The target is the aldehyde-activating protein from Alphaproteobacteria, or perhaps one domain of it. The binder is a 64-residue minibinder built from three helices.

Target sequence: MKLPLTGRCLCGSISYEILKPPVAAYVCHCADCQHGTGSAFSVAVLVPDQAFRSTGGEARSVFGGVTLSGRVKQRRVCPDCGTWIFGDPRPRGIRAGLTRAVRAGTLDDTSWVRPTHHFFTRNAQPWVVIPAGVEAFETQPDH

Everything here, the structures as well as the effects on binding, is computed rather than measured, so experiments could tell a different story.

Starting design: QTEEERKAYEKAIVAFGKKVLPRLKKKYPKHPLSEDMDFDQWDYALNYLLANDPEYQELLDSLN

This is the structural model for those sequences.
């Protein structure tokens, strides 16, 4: 993996760089991810928010689902082609700042992407094979 | 948040991660964990793997 990582939407109107190594790569099989992508699952790379730098365009917020606690989620998409780039920035802790989950498929070079865990495998489409060597959670880790 | 407070928080998270690493490896043997992980890696791992762990929550409360 060579920094900065670069990425873009389908049409190129949105572009970005990632200046630090992602802290994780994961697959989510939940219903919201399937509906929101039109795919079997979402693949994301999680980065410190300050490592994400826009290099072109501005993503628009659209509806991203509702959590069980009632929080409305947002997706950040290209206003021209609809490509989902990232979700809501989320706090890591009181003093650590925010993280950003970037759709791995929007990266220019995906050859290094190796998801280390899968969420919501109970919703996985039956044809999907989840590798034996990764942590797989029916929903999320047992807390 | 001051730079000193941020650095103290980061050190505490890494130290806690290293302390609990043996039990994390036992509970999540396939998750890639090591003593060499930096703050960003530990912060993510602890928040997802130990979100409801009483010892971790006590640490977070003490750093508030």
């Amino acid at each position: 993996m060579k920094l900065p990582l670069t990425g873009r939407c389908l049409c190129g109107s949105i572009s970005y760089e990632i200046l630090k190594p992602p802290v994780a790569a994961y697959v989510c099989h939940c219903a919201d991810c399937q509906h929101g992508t039109g795919s079997a699952f979402s693949v994301a790379v999680l980065v410190p928010d300050q490592a994400f730098r826009s290099t072109g365009g501005e993503a628009r917020s659209v509806f991203g689902g509702v959590t069980l606690s009632g929080r409305v989620k947002q997706r950040r998409v290209c206003p021209d082609c609809g490509t989902w780039i990232f979700g809501d920035p989320r706090p890591r802790g009181i003093r650590a700042g925010l993280t950003r989950a970037v759709r791995a498929g929007t990266l220019d070079d995906t050859s290094w992407v190796r998801p280390t865990h899968h969420f919501f495998t109970r919703n996985a489409q039956p044809w999907v094979v989840i590798p034996a060597g990764v942590e797989a959670f029916e929903t999320q880790p047992d807390h | 948040q001051t730079e000193e407070e941020r650095k103290a928080y980061e050190k505490a998270i890494v130290a806690f991660g290293k302390k609990v690493l043996p039990r994390l490896k036992k509970k999540y043997p396939k998750h890639p964990l090591s003593e060499d992980m930096d703050f960003d890696q530990w912060d993510y791992a602890l928040n997802y793997l130990l979100a409801n762990d009483p010892e971790y929550q006590e640490l977070l409360d003490s750093l508030n």

How does this starting design sit? In the modelled complex, its first helix sets Glu5 in a salt bridge with the target's Arg95, with Tyr9 beside it on Arg95 and Ala96. The loop after that helix lays Tyr28, Lys30, His31 and Pro32 along the target's 132–142 stretch and its His117. The second helix brings Phe39 to Ala96, Asp40 to Lys20 and Arg92, Asp43 to Arg92, and Tyr44 into a patch of Val23, Ala24, Leu46 and His117. This design is the first incumbent.

## Variant 1: H31Y

Does binding survive H31Y intact?

Result: No, it is predicted to weaken badly, and the incumbent stays. His31, in the loop between the first two helices, rests on the target's His117 and Glu135. With Tyr there, the model finds no placement it can trust, so there are no new contacts to read. Tyr is larger than His, and this pose may lack room for it, though that is only an inference.

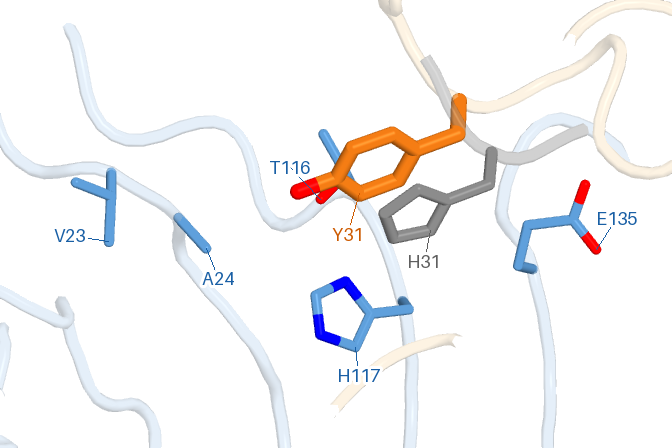
H31Y in close-up, with the old side chain in gray, the new one in orange and the target's Val23, Ala24, Thr116, His117 and Glu135 in blue. The close-ups each come from a single predicted structure, whose polar contacts are dashed; the text goes by what most predictions agree on, which may be fewer bonds.

## Variant 2: Y28W

Could you kindly advise me whether Y28W weakens or strengthens the grip of this binder on the target?

Result: It weakens it, by a wide margin in the prediction, and the incumbent stays. Tyr28 sits in the same loop, against the target's Glu135, Phe137 and Pro141, and its side chain hydrogen-bonds to the backbone of Asp142. Trp gives no dependable pose. It is still aromatic, but it is bulkier and has no hydroxyl, which probably costs it that hydrogen bond.

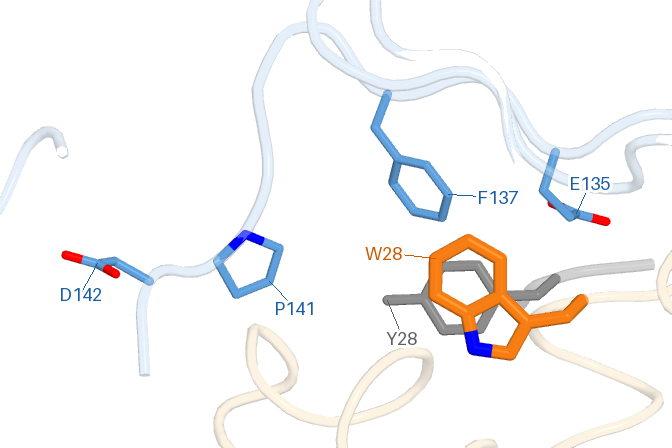
Y28W in close-up, with the target's Glu135, Phe137, Pro141 and Asp142.

## Variant 3: F39N

Does F39N improve binding to the target?

Result: No, it makes predicted binding much worse, and the incumbent stays. Phe39, on the second helix, lies against the target's Ala96. Asn leaves the model without a reliable pose. The likely reason is polarity: a small amide replaces a large greasy ring where the neighbor is itself nonpolar.

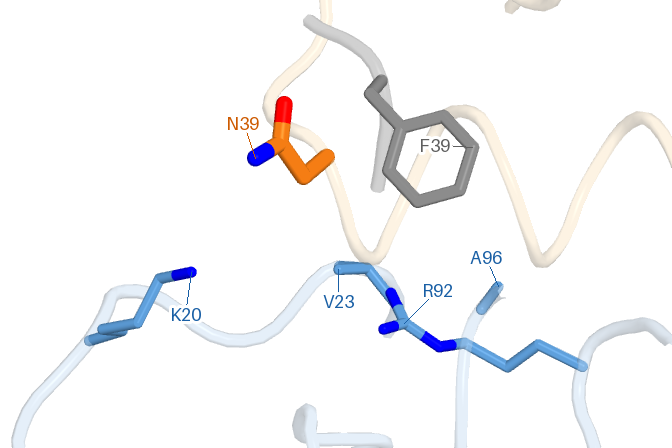
F39N, laid onto the earlier design's pose, with the target's Lys20, Val23, Arg92 and Ala96.

## Variant 4: H31R/F39I/Y44F

Assume H31R/F39I/Y44F were introduced. Is binding to the target predicted to drop?

Result: Yes, predicted to drop a long way, and the incumbent stays. Before the edits, His31 touches the target's His117 and Glu135, Phe39 touches Ala96, and Tyr44 packs among Val23, Ala24, Leu46 and His117 while hydrogen-bonding to His117. Afterward no pose is trustworthy. Losing the Tyr44 hydroxyl, and with it that hydrogen bond, may contribute, but three edits arrive together and none can be blamed alone.

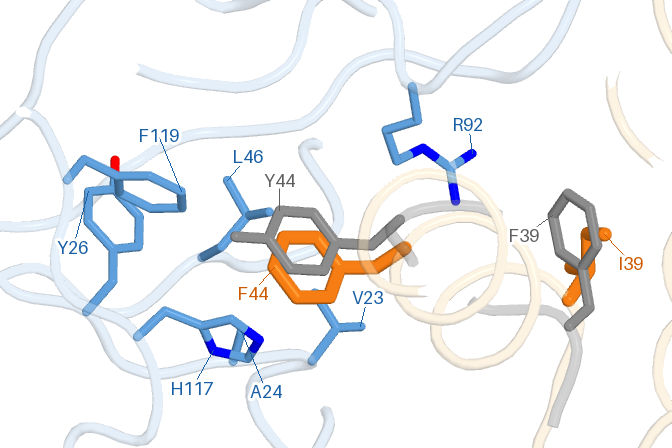
Y44F and F39I in close-up, with the target's Val23, Ala24, Tyr26, Leu46, Arg92, His117 and Phe119.

## Variant 5: E5S/Y9R/A51K

Does binding survive E5S/Y9R/A51K intact?

Result: No, it is predicted to weaken severely, and the incumbent stays. Glu5 and Tyr9 share the first helix and both meet the target's Arg95, one by a salt bridge and the other by packing. Ala51, in the loop after the second helix, only grazes His143. The variant has no confident placement. Charge offers a plausible reason: the edits remove a negative side chain near Arg95 and add a positive one. The share of each edit remains unknown.

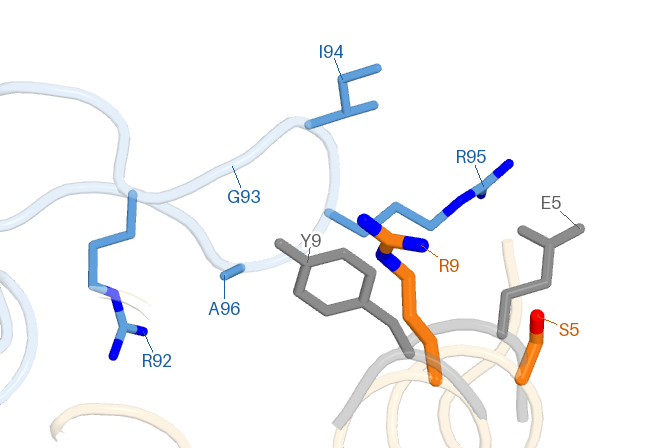
Y9R and E5S, laid onto the earlier design's pose, with the target's Arg92, Gly93, Ile94, Arg95 and Ala96.

## Variant 6: E5L/K27L/D40Q

Could you kindly advise me whether E5L/K27L/D40Q weakens or strengthens the grip of this binder on the target?

Result: It weakens it, and the predicted loss is large, so the incumbent stays. Glu5 pairs with the target's Arg95. Asp40, on the second helix, pairs with Lys20 and Arg92 and leans on Pro48. Lys27, at the end of the first helix, makes only slight contact with Asp142. No reliable pose emerges from the variant. Neither Leu nor Gln can form a salt bridge, so losing two acids at once may be what hurts, though the edits are not separated.

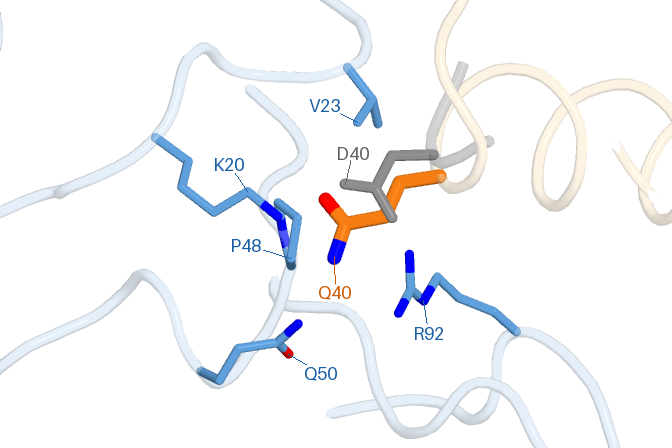
D40Q, laid onto the earlier design's pose, with the target's Lys20, Val23, Pro48, Gln50 and Arg92.

## Variant 7: A51V

Does A51V improve binding to the target?

Result: No, predicted binding gets worse, and the incumbent stays. Ala51 has only a glancing contact with the target's His143, and the model cannot place the Val version with confidence. So little contact is at stake that the interface does not explain the drop. Val's extra bulk in this loop is one possible cause.

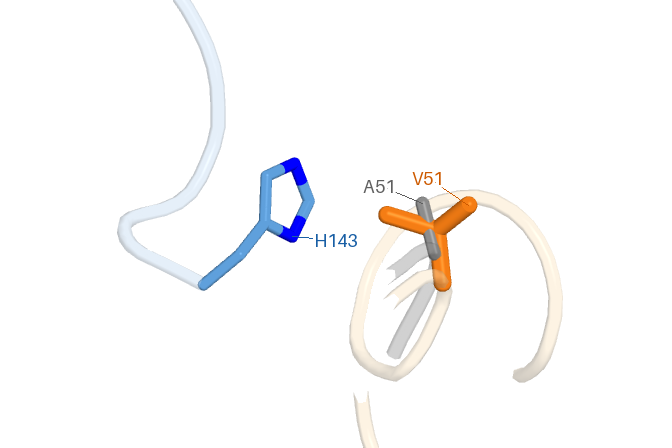
A51V in close-up, with the target's His143.

## Variant 8: F39N/Y44F/N47Y

Assume F39N/Y44F/N47Y were introduced. Is binding to the target predicted to drop?

Result: Yes, predicted to drop heavily, and the incumbent stays. All three positions lie on the second helix: Phe39 against the target's Ala96, Tyr44 in the patch around His117, and Asn47 with a side-chain hydrogen bond to the backbone of Arg92. The variant yields no usable pose. F39N alone already does comparable damage, so it may account for much of this; the other two edits cannot be judged here.

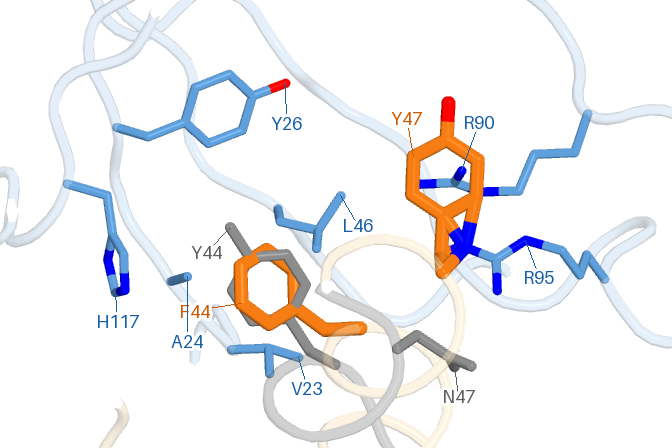
Y44F and N47Y in close-up, with the target's Val23, Ala24, Tyr26, Leu46, Arg90, Arg95 and His117.

## Variant 9: D40Y/Q41K/Y48T

Does binding survive D40Y/Q41K/Y48T intact?

Result: Yes, and it is predicted to improve, so this variant becomes the incumbent. All three edits fall on the second helix, and the whole pose shifts. Asp40 gives up its salt bridges with the target's Lys20 and Arg92; Tyr40 instead packs on Val23, Pro48, Leu98 and Thr99. Lys41 hydrogen-bonds to the backbone of Val23, which Gln41 hardly met. Thr48 keeps Phe119 and adds Phe137. Elsewhere Arg6 reaches Leu98, while Tyr28 loses Phe137, Pro141 and its hydrogen bond. An aromatic ring suits the largely nonpolar surface around Tyr40, which may repay the lost charge pairs, but the gain belongs to the trio.

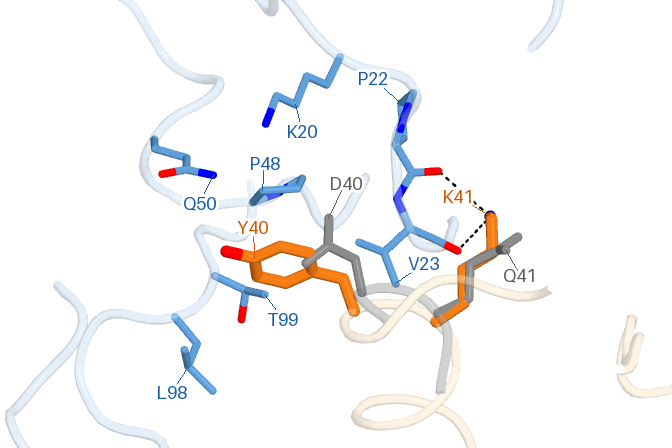
D40Y and Q41K in close-up, with the target's Lys20, Pro22, Val23, Pro48, Gln50, Leu98 and Thr99.

## Variant 10: H31Y

Could you kindly advise me whether H31Y, now made in the shifted pose, weakens or strengthens the grip of this binder on the target?

Result: It strengthens it, by a large predicted margin, and becomes the incumbent. In this pose His31 packs on the target's His117 and hydrogen-bonds to it, and its backbone hydrogen-bonds to Glu135. Tyr31 gives up both bonds but packs on His117 and Glu135. Around it, Tyr28 regains Phe137, Tyr40 hydrogen-bonds to Gln50, and Tyr44 reaches Tyr26. The same edit fares very differently in the starting pose, so the surroundings probably decide whether the larger ring fits.

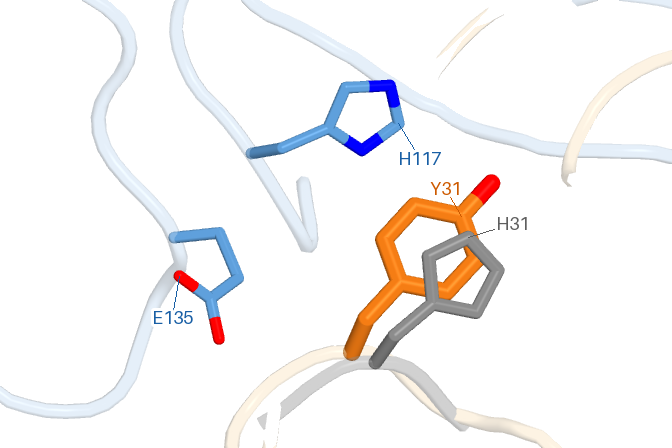
H31Y in close-up, with the target's His117 and Glu135.

## Variant 11: Q1P

Does Q1P improve binding to the target?

Result: Yes, predicted binding improves, and this variant becomes the incumbent. Gln1, at the very start of the chain, has no lasting contact with the target. Pro1 packs on Ile94, a match of nonpolar with nonpolar that plausibly helps. Arg6 also gains a side-chain hydrogen bond to the backbone of Ala96, and Asn47 packs on Arg95, while Tyr31 lets go of Glu135.

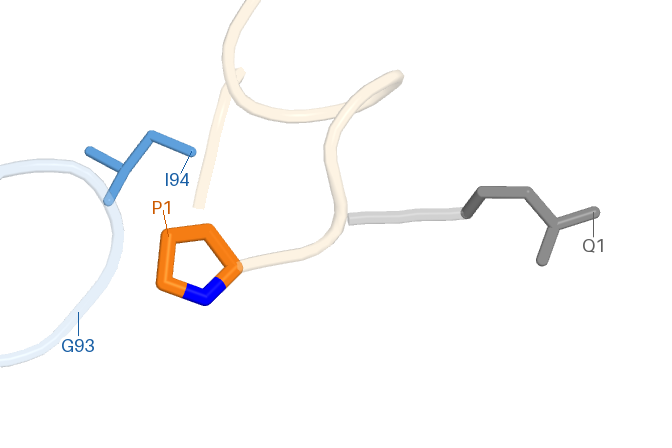
Q1P, with the old binder laid onto the new pose, and the target's Gly93 and Ile94.

## Variant 12: L49Y

Assume L49Y were introduced. Is binding to the target predicted to drop?

Result: Yes, predicted to drop, and the incumbent stays. Leu49, late in the second helix, only skims the target's Phe137 and Pro141. Tyr49 does far more on paper: it hydrogen-bonds to His117 and packs on His117, Glu135 and Phe137. Meanwhile Pro32 loses Thr116 and Lys41 loses its packing on Val23. These contacts do not really explain the decline; added contact is evidently no guarantee of a better prediction.

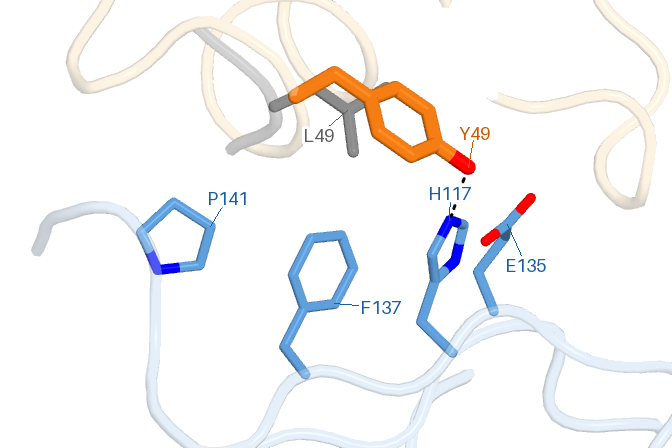
L49Y in close-up, with the target's His117, Glu135, Phe137 and Pro141.

## Variant 13: Y44F

Does binding survive Y44F intact?

Result: No, it is predicted to weaken, and the incumbent stays. Tyr44, mid-helix, packs on the target's Val23, Ala24, Tyr26, Leu46 and His117 and hydrogen-bonds to His117. Phe44 keeps most of that packing and adds Phe119, but loses Val23 and the hydrogen bond. Since the two side chains differ only by a hydroxyl, that missing bond is the likeliest reason.

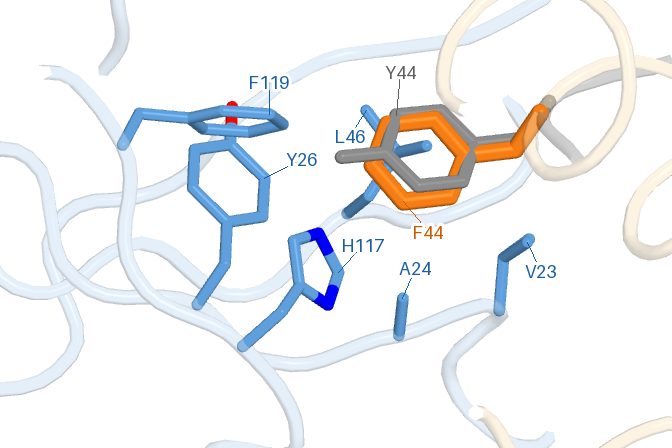
Y44F in close-up, with the target's Val23, Ala24, Tyr26, Leu46, His117 and Phe119.

## Variant 14: E3P/Y44F/L49Y

Could you kindly advise me whether E3P/Y44F/L49Y weakens or strengthens the grip of this binder on the target?

Result: Neither; the grip is predicted to be essentially unchanged, and the incumbent stays. Position 3, on the first helix, has no lasting target contact as Glu or as Pro. Phe44 again loses the hydrogen bond to the target's His117, while Tyr49 makes one to the same residue and packs on Phe137. Y44F and L49Y each look worse alone, so one hydroxyl may be standing in for the other, though E3P's part is not isolated.

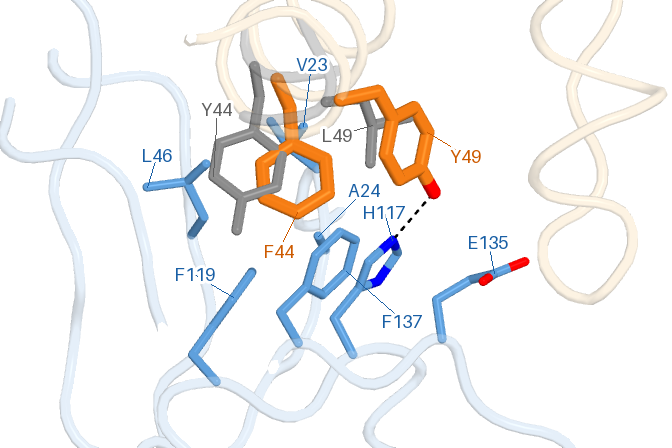
Y44F and L49Y in close-up, with the target's Val23, Ala24, Leu46, His117, Phe119, Glu135 and Phe137.

## Variant 15: Y9F

Does Y9F improve binding to the target?

Result: No, it makes predicted binding worse, and the incumbent stays. Tyr9 packs on the target's Ile94 and Arg95, and Phe9 does exactly the same. The changes lie nearby: Arg6 loses Leu98 and its hydrogen bond to the backbone of Ala96, while Asn47 and Tyr56 gain hydrogen bonds to Arg95. Losing the polar hydroxyl may disturb this charged neighborhood, but the contacts give no clear account.

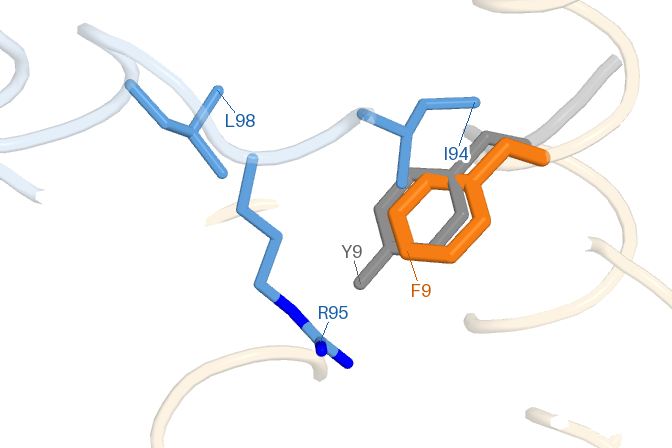
Y9F in close-up, with the target's Ile94, Arg95 and Leu98.

## Variant 16: A51G

Assume A51G were introduced. Is binding to the target predicted to drop?

Result: No, predicted to stay level, and the incumbent stays. Ala51 has no steady contact with the target in this pose, and Gly51 merely brushes Pro141 and His143. Tyr9 gains a hydrogen bond to Arg95, and Asn64 one to the backbone of Ile94, without visible benefit. With so little side chain involved either way, a flat result is unsurprising.

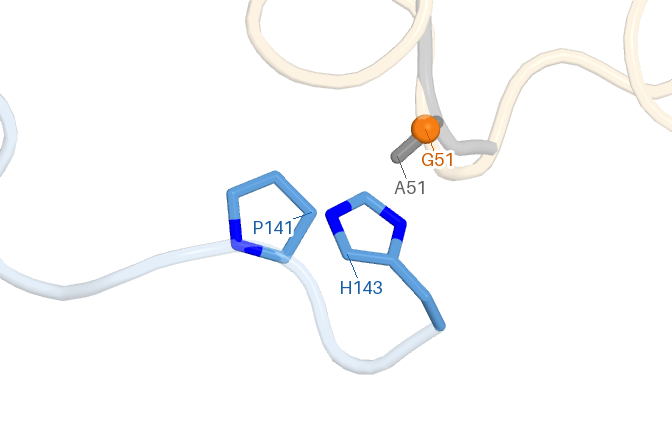
A51G in close-up, with the target's Pro141 and His143.

## The overall best

The best design overall is the one from variant 11, carrying Q1P/H31Y/D40Y/Q41K/Y48T. It is predicted to bind far better than the start.

Final design: PTEEERKAYEKAIVAFGKKVLPRLKKKYPKYPLSEDMDFYKWDYALNTLLANDPEYQELLDSLN

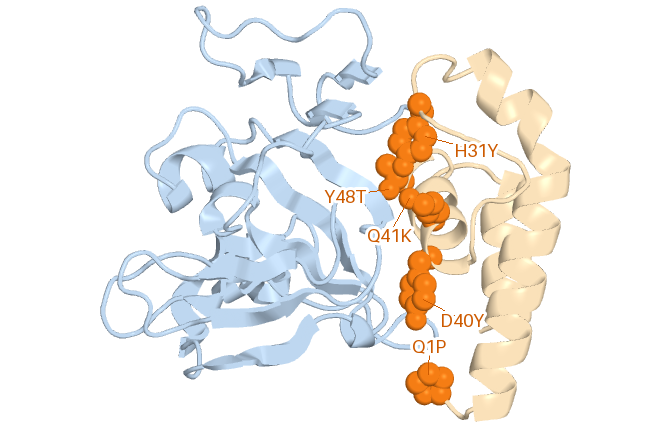
The whole final complex, target in pale blue and binder in pale orange, with the side chains that differ from the start as orange spheres.

## What this target wants from a binder

What, then, do the predictions favor? At the center, the target's Val23, Ala24, Tyr26, Leu46 and His117 call for an aromatic ring with a hydroxyl, and Tyr44 supplies it. Phe there looks weaker unless, perhaps, Tyr49 offers His117 another hydrogen bond.

Beside that patch, Val23, Pro48 and Leu98 accept a large aromatic at position 40, with Gln50 in hydrogen-bonding reach. Lys41 holds the backbone of Pro22 and Val23. Both edits arrived together with Y48T, so their separate worth is unproven. Position 39 favors Phe; Asn there is predicted to be very costly.

Along the loop, Tyr28 lies on Glu135, Phe137 and Pro141, and Trp is a poor substitute in the one pose where it was tried. Tyr31 suits His117 only once the second helix is rearranged. Lys30 bonds to the backbone of Ala132, but it was never varied.

Near Ile94 and Arg95, a nonpolar Pro1 and a Tyr at position 9 do well. Arg95 also pairs with Asp43, so an acid makes chemical sense there, and extra positive charge is best avoided. At position 51, small is safest: Gly matches Ala, while Val looks worse.

The broadest lesson is to judge an edit in its own pose. H31Y goes from a heavy predicted loss to a large predicted gain once its surroundings change, and L49Y shows that more contacts need not mean a stronger predicted grip.